# Side-chain edits to an antibody Fv against a bacterial phage protein

The site on this phage protein posed a mixed chemical problem. Its strands exposed aromatic and aliphatic side chains beside charged ones, so a binder had to cover nonpolar surface while leaving neighbouring charges paired or solvated.

Target sequence: MFRLWAKIIKNNHLIKDTVICDDSNDTRTHKVFRALETIAYQFDLGKPVWLDVTVNELKKYAKTRFYQDNFIETIDFDFLEIQVLEEDMY

Starting Fv: VH: QVQLQQSGPRLVRPSQTLSLTCAISGDSSSIIFSRDSWIRQSPSRGLEWLGRTYLRGSWINDYAVSVKSRITVNPDTSRNQFTLQLNSVTPEDTALYYCARFSISKEGDEVTRSFYWGQGTLVTVSS VL: QSALTQPASVSGSPGQSITISCTGTSSDVEYLEDVNWYQQHPDKAPKVLLYEVFLHPSGVSSRFSGSKSGNTASLTISGLQAEDQADYHCSSEAVSGARVFGGGTKLTVL

Modelled complex:
Amino acid sequence: MFRLWAKIIKNNHLIKDTVICDDSNDTRTHKVFRALETIAYQFDLGKPVWLDVTVNELKKYAKTRFYQDNFIETIDFDFLEIQVLEEDMY
Amino acid sequence: QVQLQQSGPRLVRPSQTLSLTCAISGDSSSIIFSRDSWIRQSPSRGLEWLGRTYLRGSWINDYAVSVKSRITVNPDTSRNQFTLQLNSVTPEDTALYYCARFSISKEGDEVTRSFYWGQGTLVTVSS
Amino acid sequence: QSALTQPASVSGSPGQSITISCTGTSSDVEYLEDVNWYQQHPDKAPKVLLYEVFLHPSGVSSRFSGSKSGNTASLTISGLQAEDQADYHCSSEAVSGARVFGGGTKLTVL
């Protein structure tokens, strides 16, 4: 099952987090984009803009961070981090 | 309450295989991710990470360079256990051995991030 | 000799803040990826205070905070209490993919 962990970080503190689960038959890319839409809605944020660095980090490390430069609106935190978790535990 | 219960021999002869089991109980069905590790501690070397196992697409194992040629960590999800095997032991493998689990669980909107440790097993390697 | 260097001991008085350093001394650990901090009382298993440099496991006090700069990670304990007297360890992911521990720091609460 696809699982994505999202964290809001400010001043080296975890402000809030969530995990999005998706067991549909779809591509990993589609699941990531859909999870990010849900995260943006839940956290009351605009969808962050993907930059080359964020795309490359997610491909290489299964984790990336979205900073102020990734958001059109002004954010009041340091970054949103997403990390892909894959786990067969029920 | 989540508990990690260790079992295995406390005395092993040189050149034999050290085998330890870590059984997990009391964990909830809300666990969505776990990473399981073995760590040992001795007066001469302090804390020493040995290896870990976790599932991400496939089972992933990482091992310390110092033991990589002799170690195996195996998950047993059907028994909610994981094991350590350390081959060809010497007296330098004498240590207090710990198993540990990192878990992420989710119930509704609540995400919990927890570390659990076994009670420790003092293993002596001598003839 | 450990690739992560910690001071052998530190001390502080109740109510003060203290900081324990963890310095990567080799190219294998100089970036201090995924730093954890552990508290260990005598004859007890270690307890994880912080992971990923500054994240708290559920139920760990915010009196413990973490940071890193360059090749040094720091654990800060604010509002020092008598029960904080313990050994403190750091660990980091190495470039090789293994995890490496520091040598430990004995904290004495005066």
């Amino acid at each position: 099952m696809f699982r994505l962990w999202a964290k809001i970080i400010k001043n080296n503190h975890l402000i809030k987090d969530t995990v999005i689960c998706d067991d549909s038959n779809d591509t990993r890319t589609h699941k990531v984009f859909r999870a990010l839409e849900t995260i943006a809605y839940q956290f009351d944020l605009g969808k962050p803009v993907w930059l080359d660095v964020t795309v490359n980090e997610l491909k290489k490390y299964a984790k990336t961070r979205f900073y102020q430069d990734n958001f059109i609106e002004t954010i009041d935190f340091d970054f949103l981090e997403i990390q892909v978790l894959e786990e067969d535990m029920y | 309450q989540v508990q990690l219960q260790q079992s295995g021999p406390r005395l092993v002869r040189p050149s034999q295989t050290l085998s330890l089991t870590c059984a997990i109980s009391g964990d909830s069905s809300s666990i969505i991710f776990s990473r399981d590790s073995w760590i040992r501690q001795s007066p001469s070397r302090g804390l020493e990470w040995l290896g870990r196992t976790y599932l991400r697409g496939s089972w992933i194992n990482d091992y310390a360079v110092s033991v990589k040629s002799r170690i195996t960590v195996n998950p047993d999800t059907s028994r909610n256990q994981f094991t350590l095997q350390l081959n060809s032991v010497t007296p330098e493998d004498t240590a207090l051995y710990y198993c540990a689990r990192f878990s992420i669980s989710k119930e509704g909107d609540e995400v919990t991030r927890s570390f659990y440790w076994g009670q420790g097993t003092l293993v002596t390697v001598s003839s | 000799q450990s690739a992560l260097t910690q001071p052998a001991s530190v001390s502080g008085s109740p109510g003060q803040s203290i900081t324990i350093s963890c310095t990567g001394t080799s190219s294998d650990v100089e970036y201090l990826e995924d730093v954890n901090w552990y508290q260990q009382h005598p004859d007890k298993a270690p307890k994880v205070l912080l992971y990923e440099v500054f994240l708290h496991p559920s139920g760990v006090s915010s009196r413990f905070s973490g940071s890193k700069s360059g090749n040094t990670a720091s654990l800060t304990i604010s509002g020092l209490q008598a029960e904080d007297q313990a050994d403190y360890h750091c660990s980091s992911e190495a470039v090789s993919g293994a995890r490496v521990f520091g040598g430990g720091t004995k904290l004495t609460v005066l």

All structures and binding outcomes here were computed, not measured. Residues are numbered sequentially along each chain rather than by an antibody scheme.

## Heavy-chain V111I

In the starting design, heavy-chain Val111 in CDR-H3 lay against target Asp17, Thr18 and Val19. With V111I, binding was predicted to be comparable, and the edit was not kept. Isoleucine touched Asp17 and Val19 but not Thr18, so its extra methyl group apparently added little.

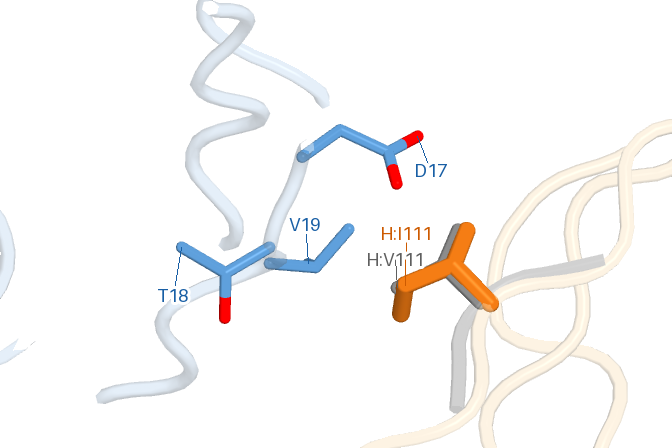
Heavy-chain V111I, with the old side chain gray, the new one orange, and target Asp17, Thr18 and Val19 blue. These views use one predicted model apiece and draw its polar contacts as dashes; the text goes by what most predictions agree on, which may be fewer bonds.

## Heavy-chain R113H and light-chain L55Q

Heavy-chain Arg113 contacted target Trp5 and formed a salt bridge with Asp17, while light-chain Leu55 met target Lys7. The variant carrying R113H and L55Q greatly underperformed the current lead in predicted binding. It could not be placed reliably, and neither edit could be singled out.

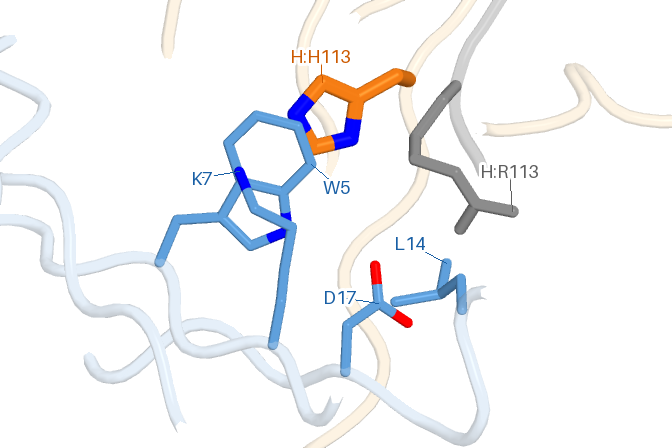
Heavy-chain R113H, overlaid on the earlier pose, with target Trp5, Lys7, Leu14 and Asp17.

## Light-chain L55P

L55P replaced the CDR-L2 leucine resting on target Lys7. It hurt predicted binding. No dependable binding geometry emerged, although proline may have distorted the loop or removed useful contact with the lysine's hydrocarbon stem.

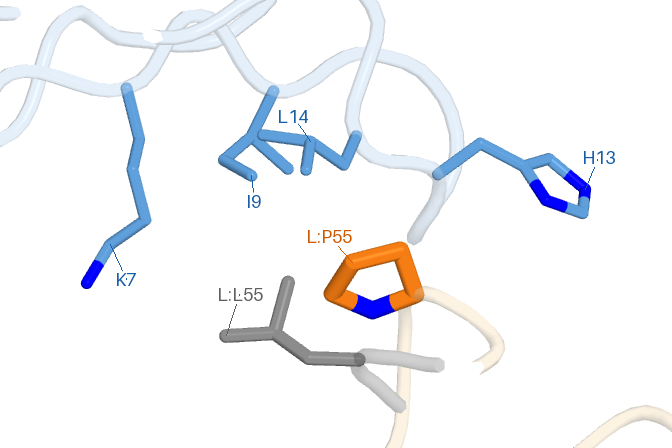
Light-chain L55P, overlaid on the earlier pose, with target Lys7, Ile9, His13 and Leu14.

## Heavy-chain I32V

Heavy-chain Ile32 in CDR-H1 touched target Arg3 and Val19, its backbone hydrogen-bonding to Arg3. The I32V variant was modelled as a much stronger binder and became the current lead. Valine preserved these contacts, and heavy-chain Lys106 gained packing against target Val19. The slightly smaller side chain may have let the loops settle more closely.

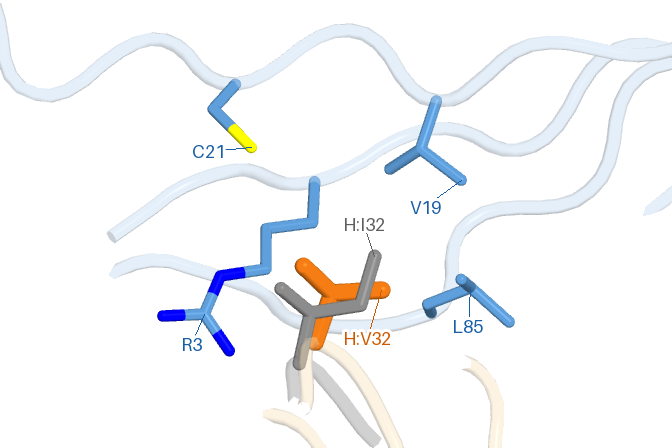
Heavy-chain I32V with target Arg3, Val19, Cys21 and Leu85.

## Heavy-chain I104D

Heavy-chain Ile104 in CDR-H3 sat against target Trp5 and Leu85. With I104D, binding was expected to be far poorer. The variant's placement was uncertain, but burying a carboxylate on this nonpolar patch would probably be costly.

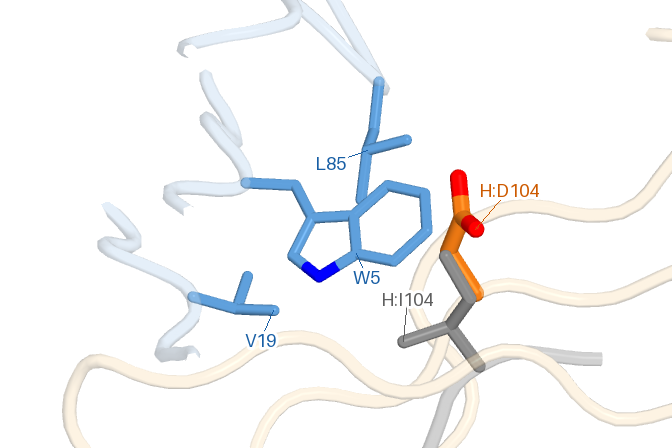
Heavy-chain I104D, overlaid on the earlier pose, with target Trp5, Val19 and Leu85.

## Heavy-chain L55Q and R113N, light-chain F54I

Heavy-chain Leu55 touched target Glu86, heavy-chain Arg113 engaged target Trp5 and Asp17, and light-chain Phe54 covered target Ile9 and Asn12. The variant replacing all three fell far short of the current lead in predicted binding. Gln55 only grazed the target, Asn113 lost the salt bridge, and Ile54 kept its predecessor's partners. Packing shifted elsewhere too, leaving the cause unresolved.

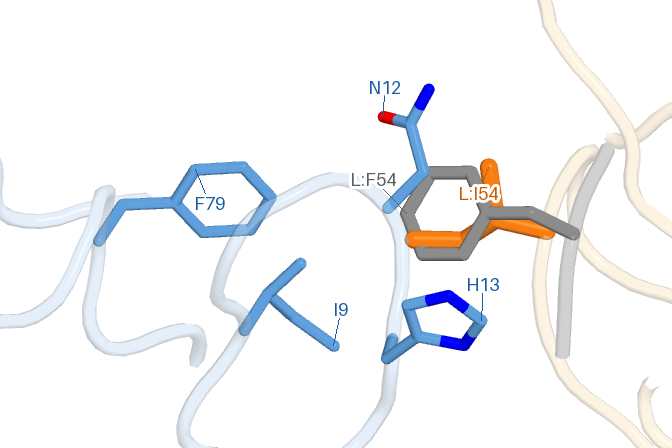
Light-chain F54I with target Ile9, Asn12, His13 and Phe79.

## Heavy-chain I104L, K106Q and R113H

These CDR-H3 edits replaced Ile104, on target Trp5 and Leu85; Lys106, touching target Val19 and bonded to its backbone; and Arg113, on target Trp5 and Asp17. Together they helped predicted binding, and all were carried forward.

Leu104 contacted target Trp5. Gln106 retained the lysine's interactions and added a hydrogen bond to target Thr18, while His113 hydrogen-bonded to target Asp17. Neutral polar groups may have satisfied this strand at a lower desolvation cost, although no edit was isolated.

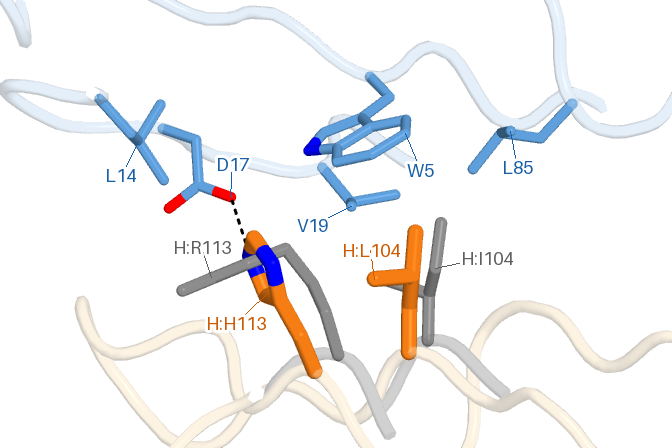
Heavy-chain R113H and I104L with target Trp5, Asp17, Val19 and Leu85.

## Heavy-chain L55F and S114D

Heavy-chain Leu55 in CDR-H2 now only brushed target Leu85 and Glu86, and heavy-chain Ser114 made no persistent target contact. The L55F/S114D variant was the stronger predicted binder and became the current lead.

Phe55 lay against target Glu86 and Met89, and heavy-chain Arg56 gained a backbone-to-backbone hydrogen bond with target Glu87. The ring plausibly filled a gap, but Asp114, despite lacking stable target contact, may have contributed indirectly.

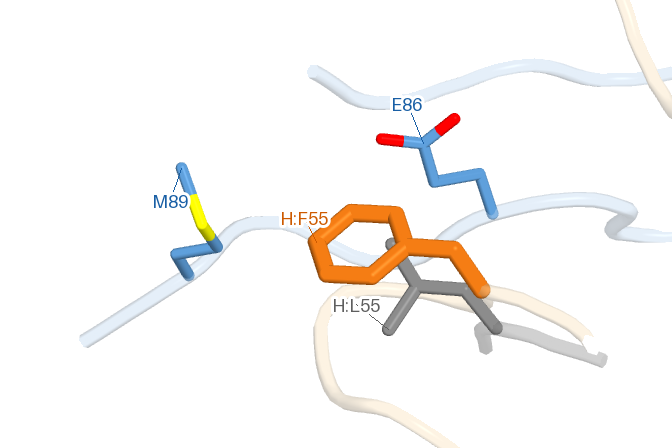
Heavy-chain L55F with target Glu86 and Met89.

## Heavy-chain R56Y and light-chain Y51M

Heavy-chain Arg56, although near the like-charged target Arg28, held target Glu87 by a salt bridge and a backbone bond. Light-chain framework residue Tyr51 touched target Trp5. With R56Y and Y51M, predicted binding was far poorer. Tyr56 spread along target Val84 to Glu87 and hydrogen-bonded to the latter, while Met51 disengaged. Losing the ion pair, the aromatic contact or both probably mattered.

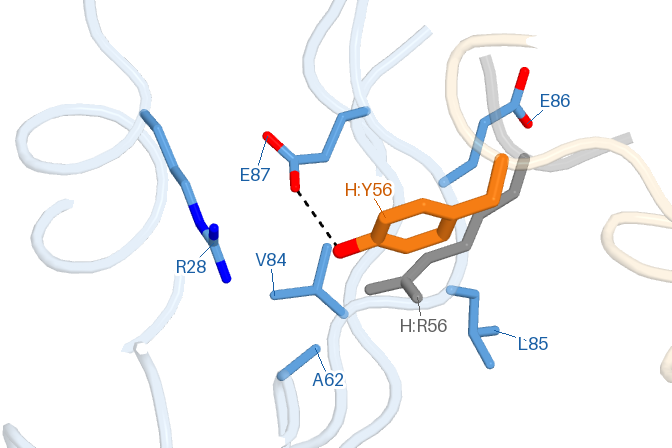
Heavy-chain R56Y with target Arg28 and Val84 through Glu87.

## Heavy-chain V32Y

In the current lead, heavy-chain Val32 rested on target Val19. The V32Y variant substantially underperformed it in modelled binding. Tyrosine reached target Arg3, Val19 and Cys21, but heavy-chain Gln106 lost its hydrogen bonds and heavy-chain Arg56 its backbone bond. The bulky ring may have displaced the other loops.

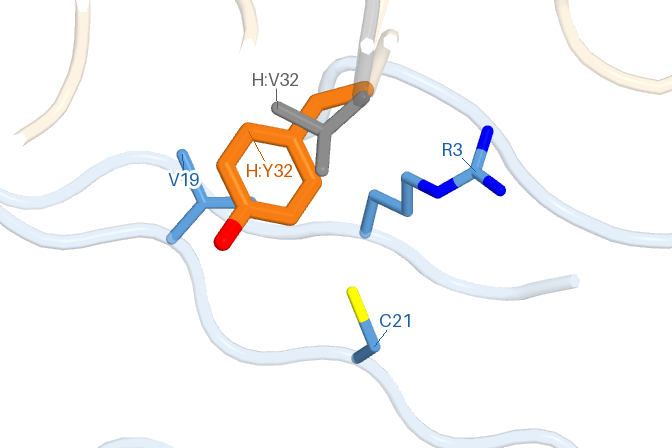
Heavy-chain V32Y with target Arg3, Val19 and Cys21.

## Heavy-chain F33I and F55Y, light-chain F54W

These edits replaced heavy-chain Phe33, on target Leu85; heavy-chain Phe55, on target Glu86 and Met89; and light-chain Phe54, on target Ile9 and Asn12. They severely hurt predicted binding. Without a trustworthy model of the complex, contacts could not explain the loss.

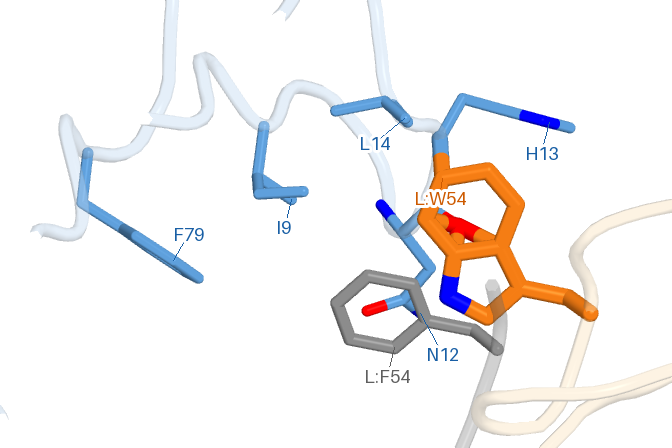
Light-chain F54W with target Ile9, Asn12, His13, Leu14 and Phe79.

## Heavy-chain R56L

R56L replaced only the arginine paired with target Glu87. The variant was predicted to be the weaker binder. Leucine contacted target Leu85 and Glu86 but lost the bonds to Glu87, suggesting that these outweighed any repulsion from target Arg28.

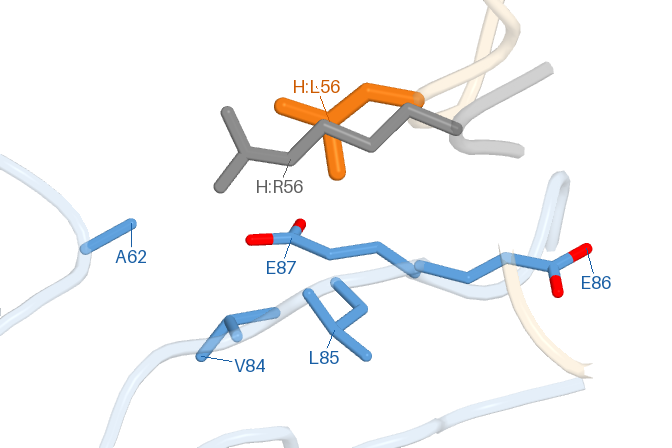
Heavy-chain R56L with target Ala62 and Val84 through Glu87.

## Heavy-chain V32S, F55L and R56K

On the heavy chain, Val32 met target Val19, Phe55 met target Glu86 and Met89, and Arg56 paired with target Glu87. With V32S, F55L and R56K, binding was expected to be poorer. Ser32 still touched target Val19, Leu55 made only glancing contact, and Lys56 bonded to the target Val84 backbone instead of Glu87. Charge alone apparently did not secure the salt bridge, though any of the edits could have contributed.

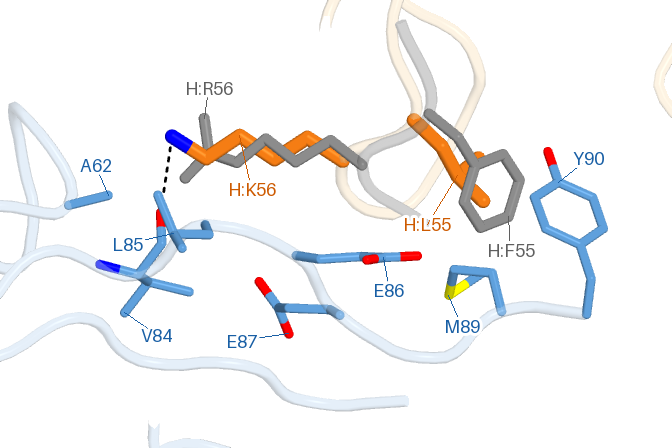
Heavy-chain R56K and F55L with target Val84 through Glu87 and Met89.

## Light-chain F54H

Light-chain Phe54 in CDR-L2 covered target Ile9 and Asn12. The F54H variant trailed the current lead widely in computed binding. Histidine instead met target His13 and the Leu14 backbone, and light-chain Gly66 lost its backbone bond to target Asn12. CDR-H2 also lost contacts, suggesting that the polar ring shifted the whole Fv.

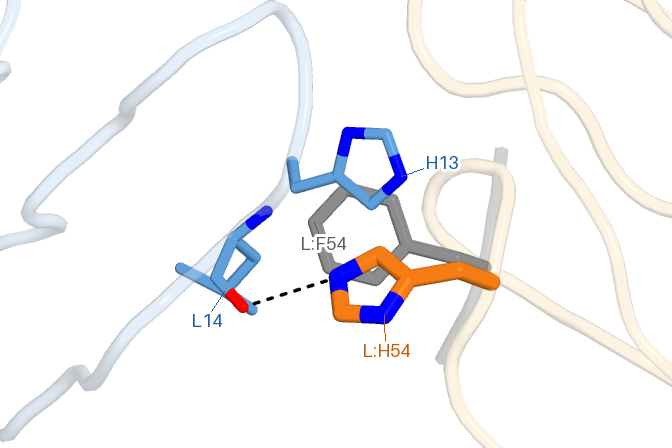
Light-chain F54H, with the earlier binder overlaid on the new pose, beside target His13 and Leu14.

## Heavy-chain R56H and V111L

R56H replaced the partner of target Glu87, and V111L enlarged a side chain touching target Asp17 and Thr18. The pair sharply reduced predicted binding. Leu111 added target Trp5 and Val19, while His56 lay along target Val84 to Glu86, bonding to the Leu85 backbone. The added packing seemingly failed to offset the missing salt bridge, although the edits were not separated.

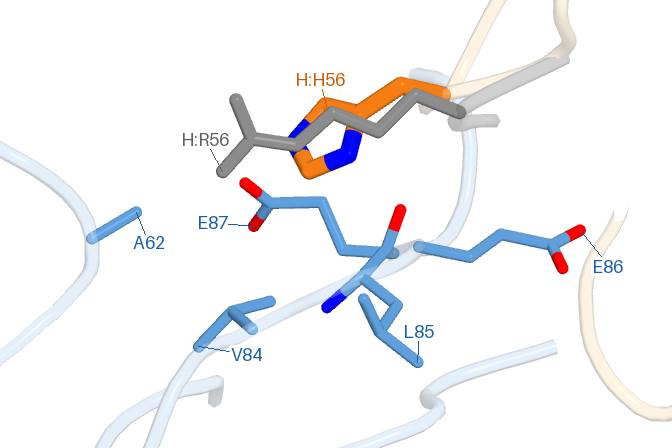
Heavy-chain R56H with target Ala62 and Val84 through Glu87.

## Heavy-chain Q106T

Heavy-chain Gln106 hydrogen-bonded to target Thr18 and the Val19 backbone. The Q106T variant was modelled as a much weaker binder. Threonine still touched Val19 but made neither bond, probably because it was too short.

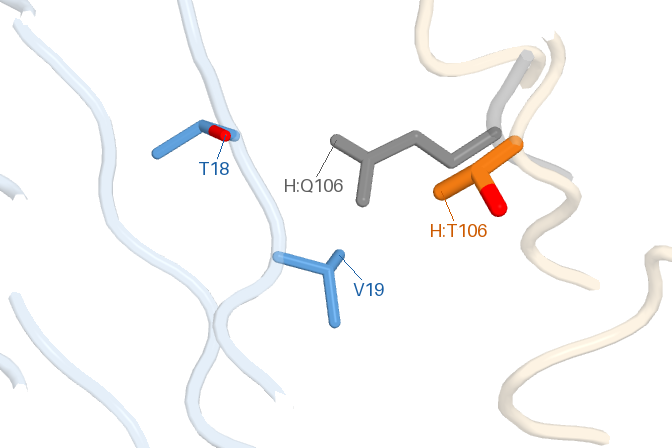
Heavy-chain Q106T with target Thr18 and Val19.

## Heavy-chain G57A and light-chain L55F

Heavy-chain Gly57 skimmed target Glu86, Glu87 and Met89, and light-chain Leu55 contacted target Lys7. With G57A and L55F, predicted binding was far poorer. Ala57 touched target Met89, and the new phenylalanine covered target Trp5, Lys7, Ile9 and Leu14. These broader contacts did not explain the decline.

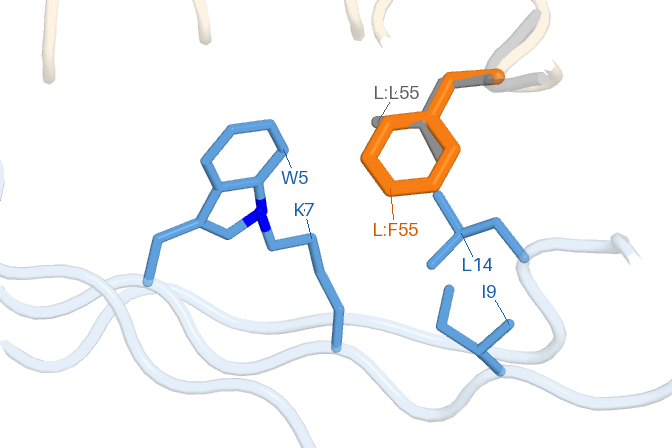
Light-chain L55F with target Trp5, Lys7, Ile9 and Leu14.

## Heavy-chain L104V

In the current lead, heavy-chain Leu104 spanned target Trp5 and Leu85. The L104V variant greatly underperformed it in predicted binding. Valine reached only Trp5, heavy-chain Arg56 lost its bonds to target Glu87, and light-chain Tyr51 left target Trp5. The shorter side chain may have unsettled the surrounding interface.

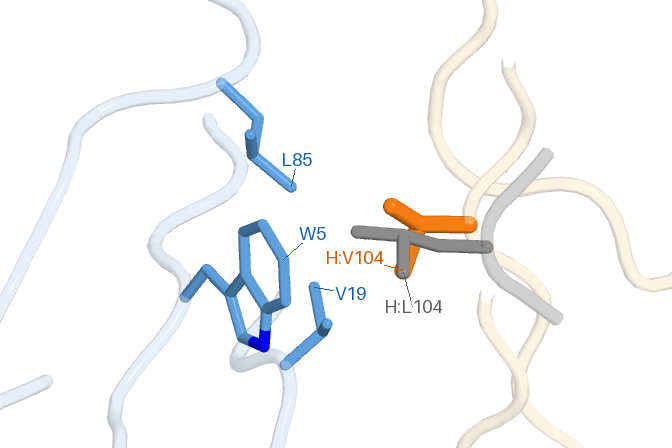
Heavy-chain L104V with target Trp5, Val19 and Leu85.

## Heavy-chain I32V, L55F, I104L, K106Q, R113H and S114D combined

The best design carried these heavy-chain edits and an unchanged light chain. Its interface was modelled with confidence, and its predicted binding far exceeded that of the start.

Final Fv: VH: QVQLQQSGPRLVRPSQTLSLTCAISGDSSSIVFSRDSWIRQSPSRGLEWLGRTYFRGSWINDYAVSVKSRITVNPDTSRNQFTLQLNSVTPEDTALYYCARFSLSQEGDEVTHDFYWGQGTLVTVSS VL: QSALTQPASVSGSPGQSITISCTGTSSDVEYLEDVNWYQQHPDKAPKVLLYEVFLHPSGVSSRFSGSKSGNTASLTISGLQAEDQADYHCSSEAVSGARVFGGGTKLTVL

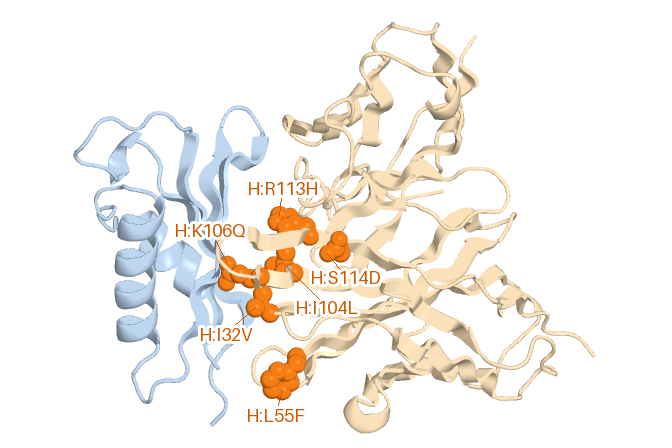
The final complex, with the target pale blue, the binder pale orange and side chains differing from the start as orange spheres.

The predictions favored nonpolar cover for target Trp5 and Leu85, supplied by heavy-chain Phe33 and Leu104 and light-chain Tyr51, with compact heavy-chain Val32 against target Val19. Light-chain Phe54 and Leu55 extended this cover to target Ile9 and Lys7, while light-chain Glu52, never edited, paired with that lysine.

Around this patch, they favored polar groups with the reach to meet specific partners: heavy-chain Gln106 for target Thr18 and the Val19 backbone, and heavy-chain Arg56 for target Glu87. Heavy-chain His113 at target Asp17 and heavy-chain Phe55 at target Met89 were favored within combined edits.

They disfavored aspartate or valine at heavy-chain 104, a large ring at heavy-chain 32, a short side chain at heavy-chain 106, histidine at light-chain 54, and every variant replacing heavy-chain Arg56 or light-chain Leu55. Extra packing that came at the expense of established hydrogen bonds or salt bridges was generally a poor predicted trade.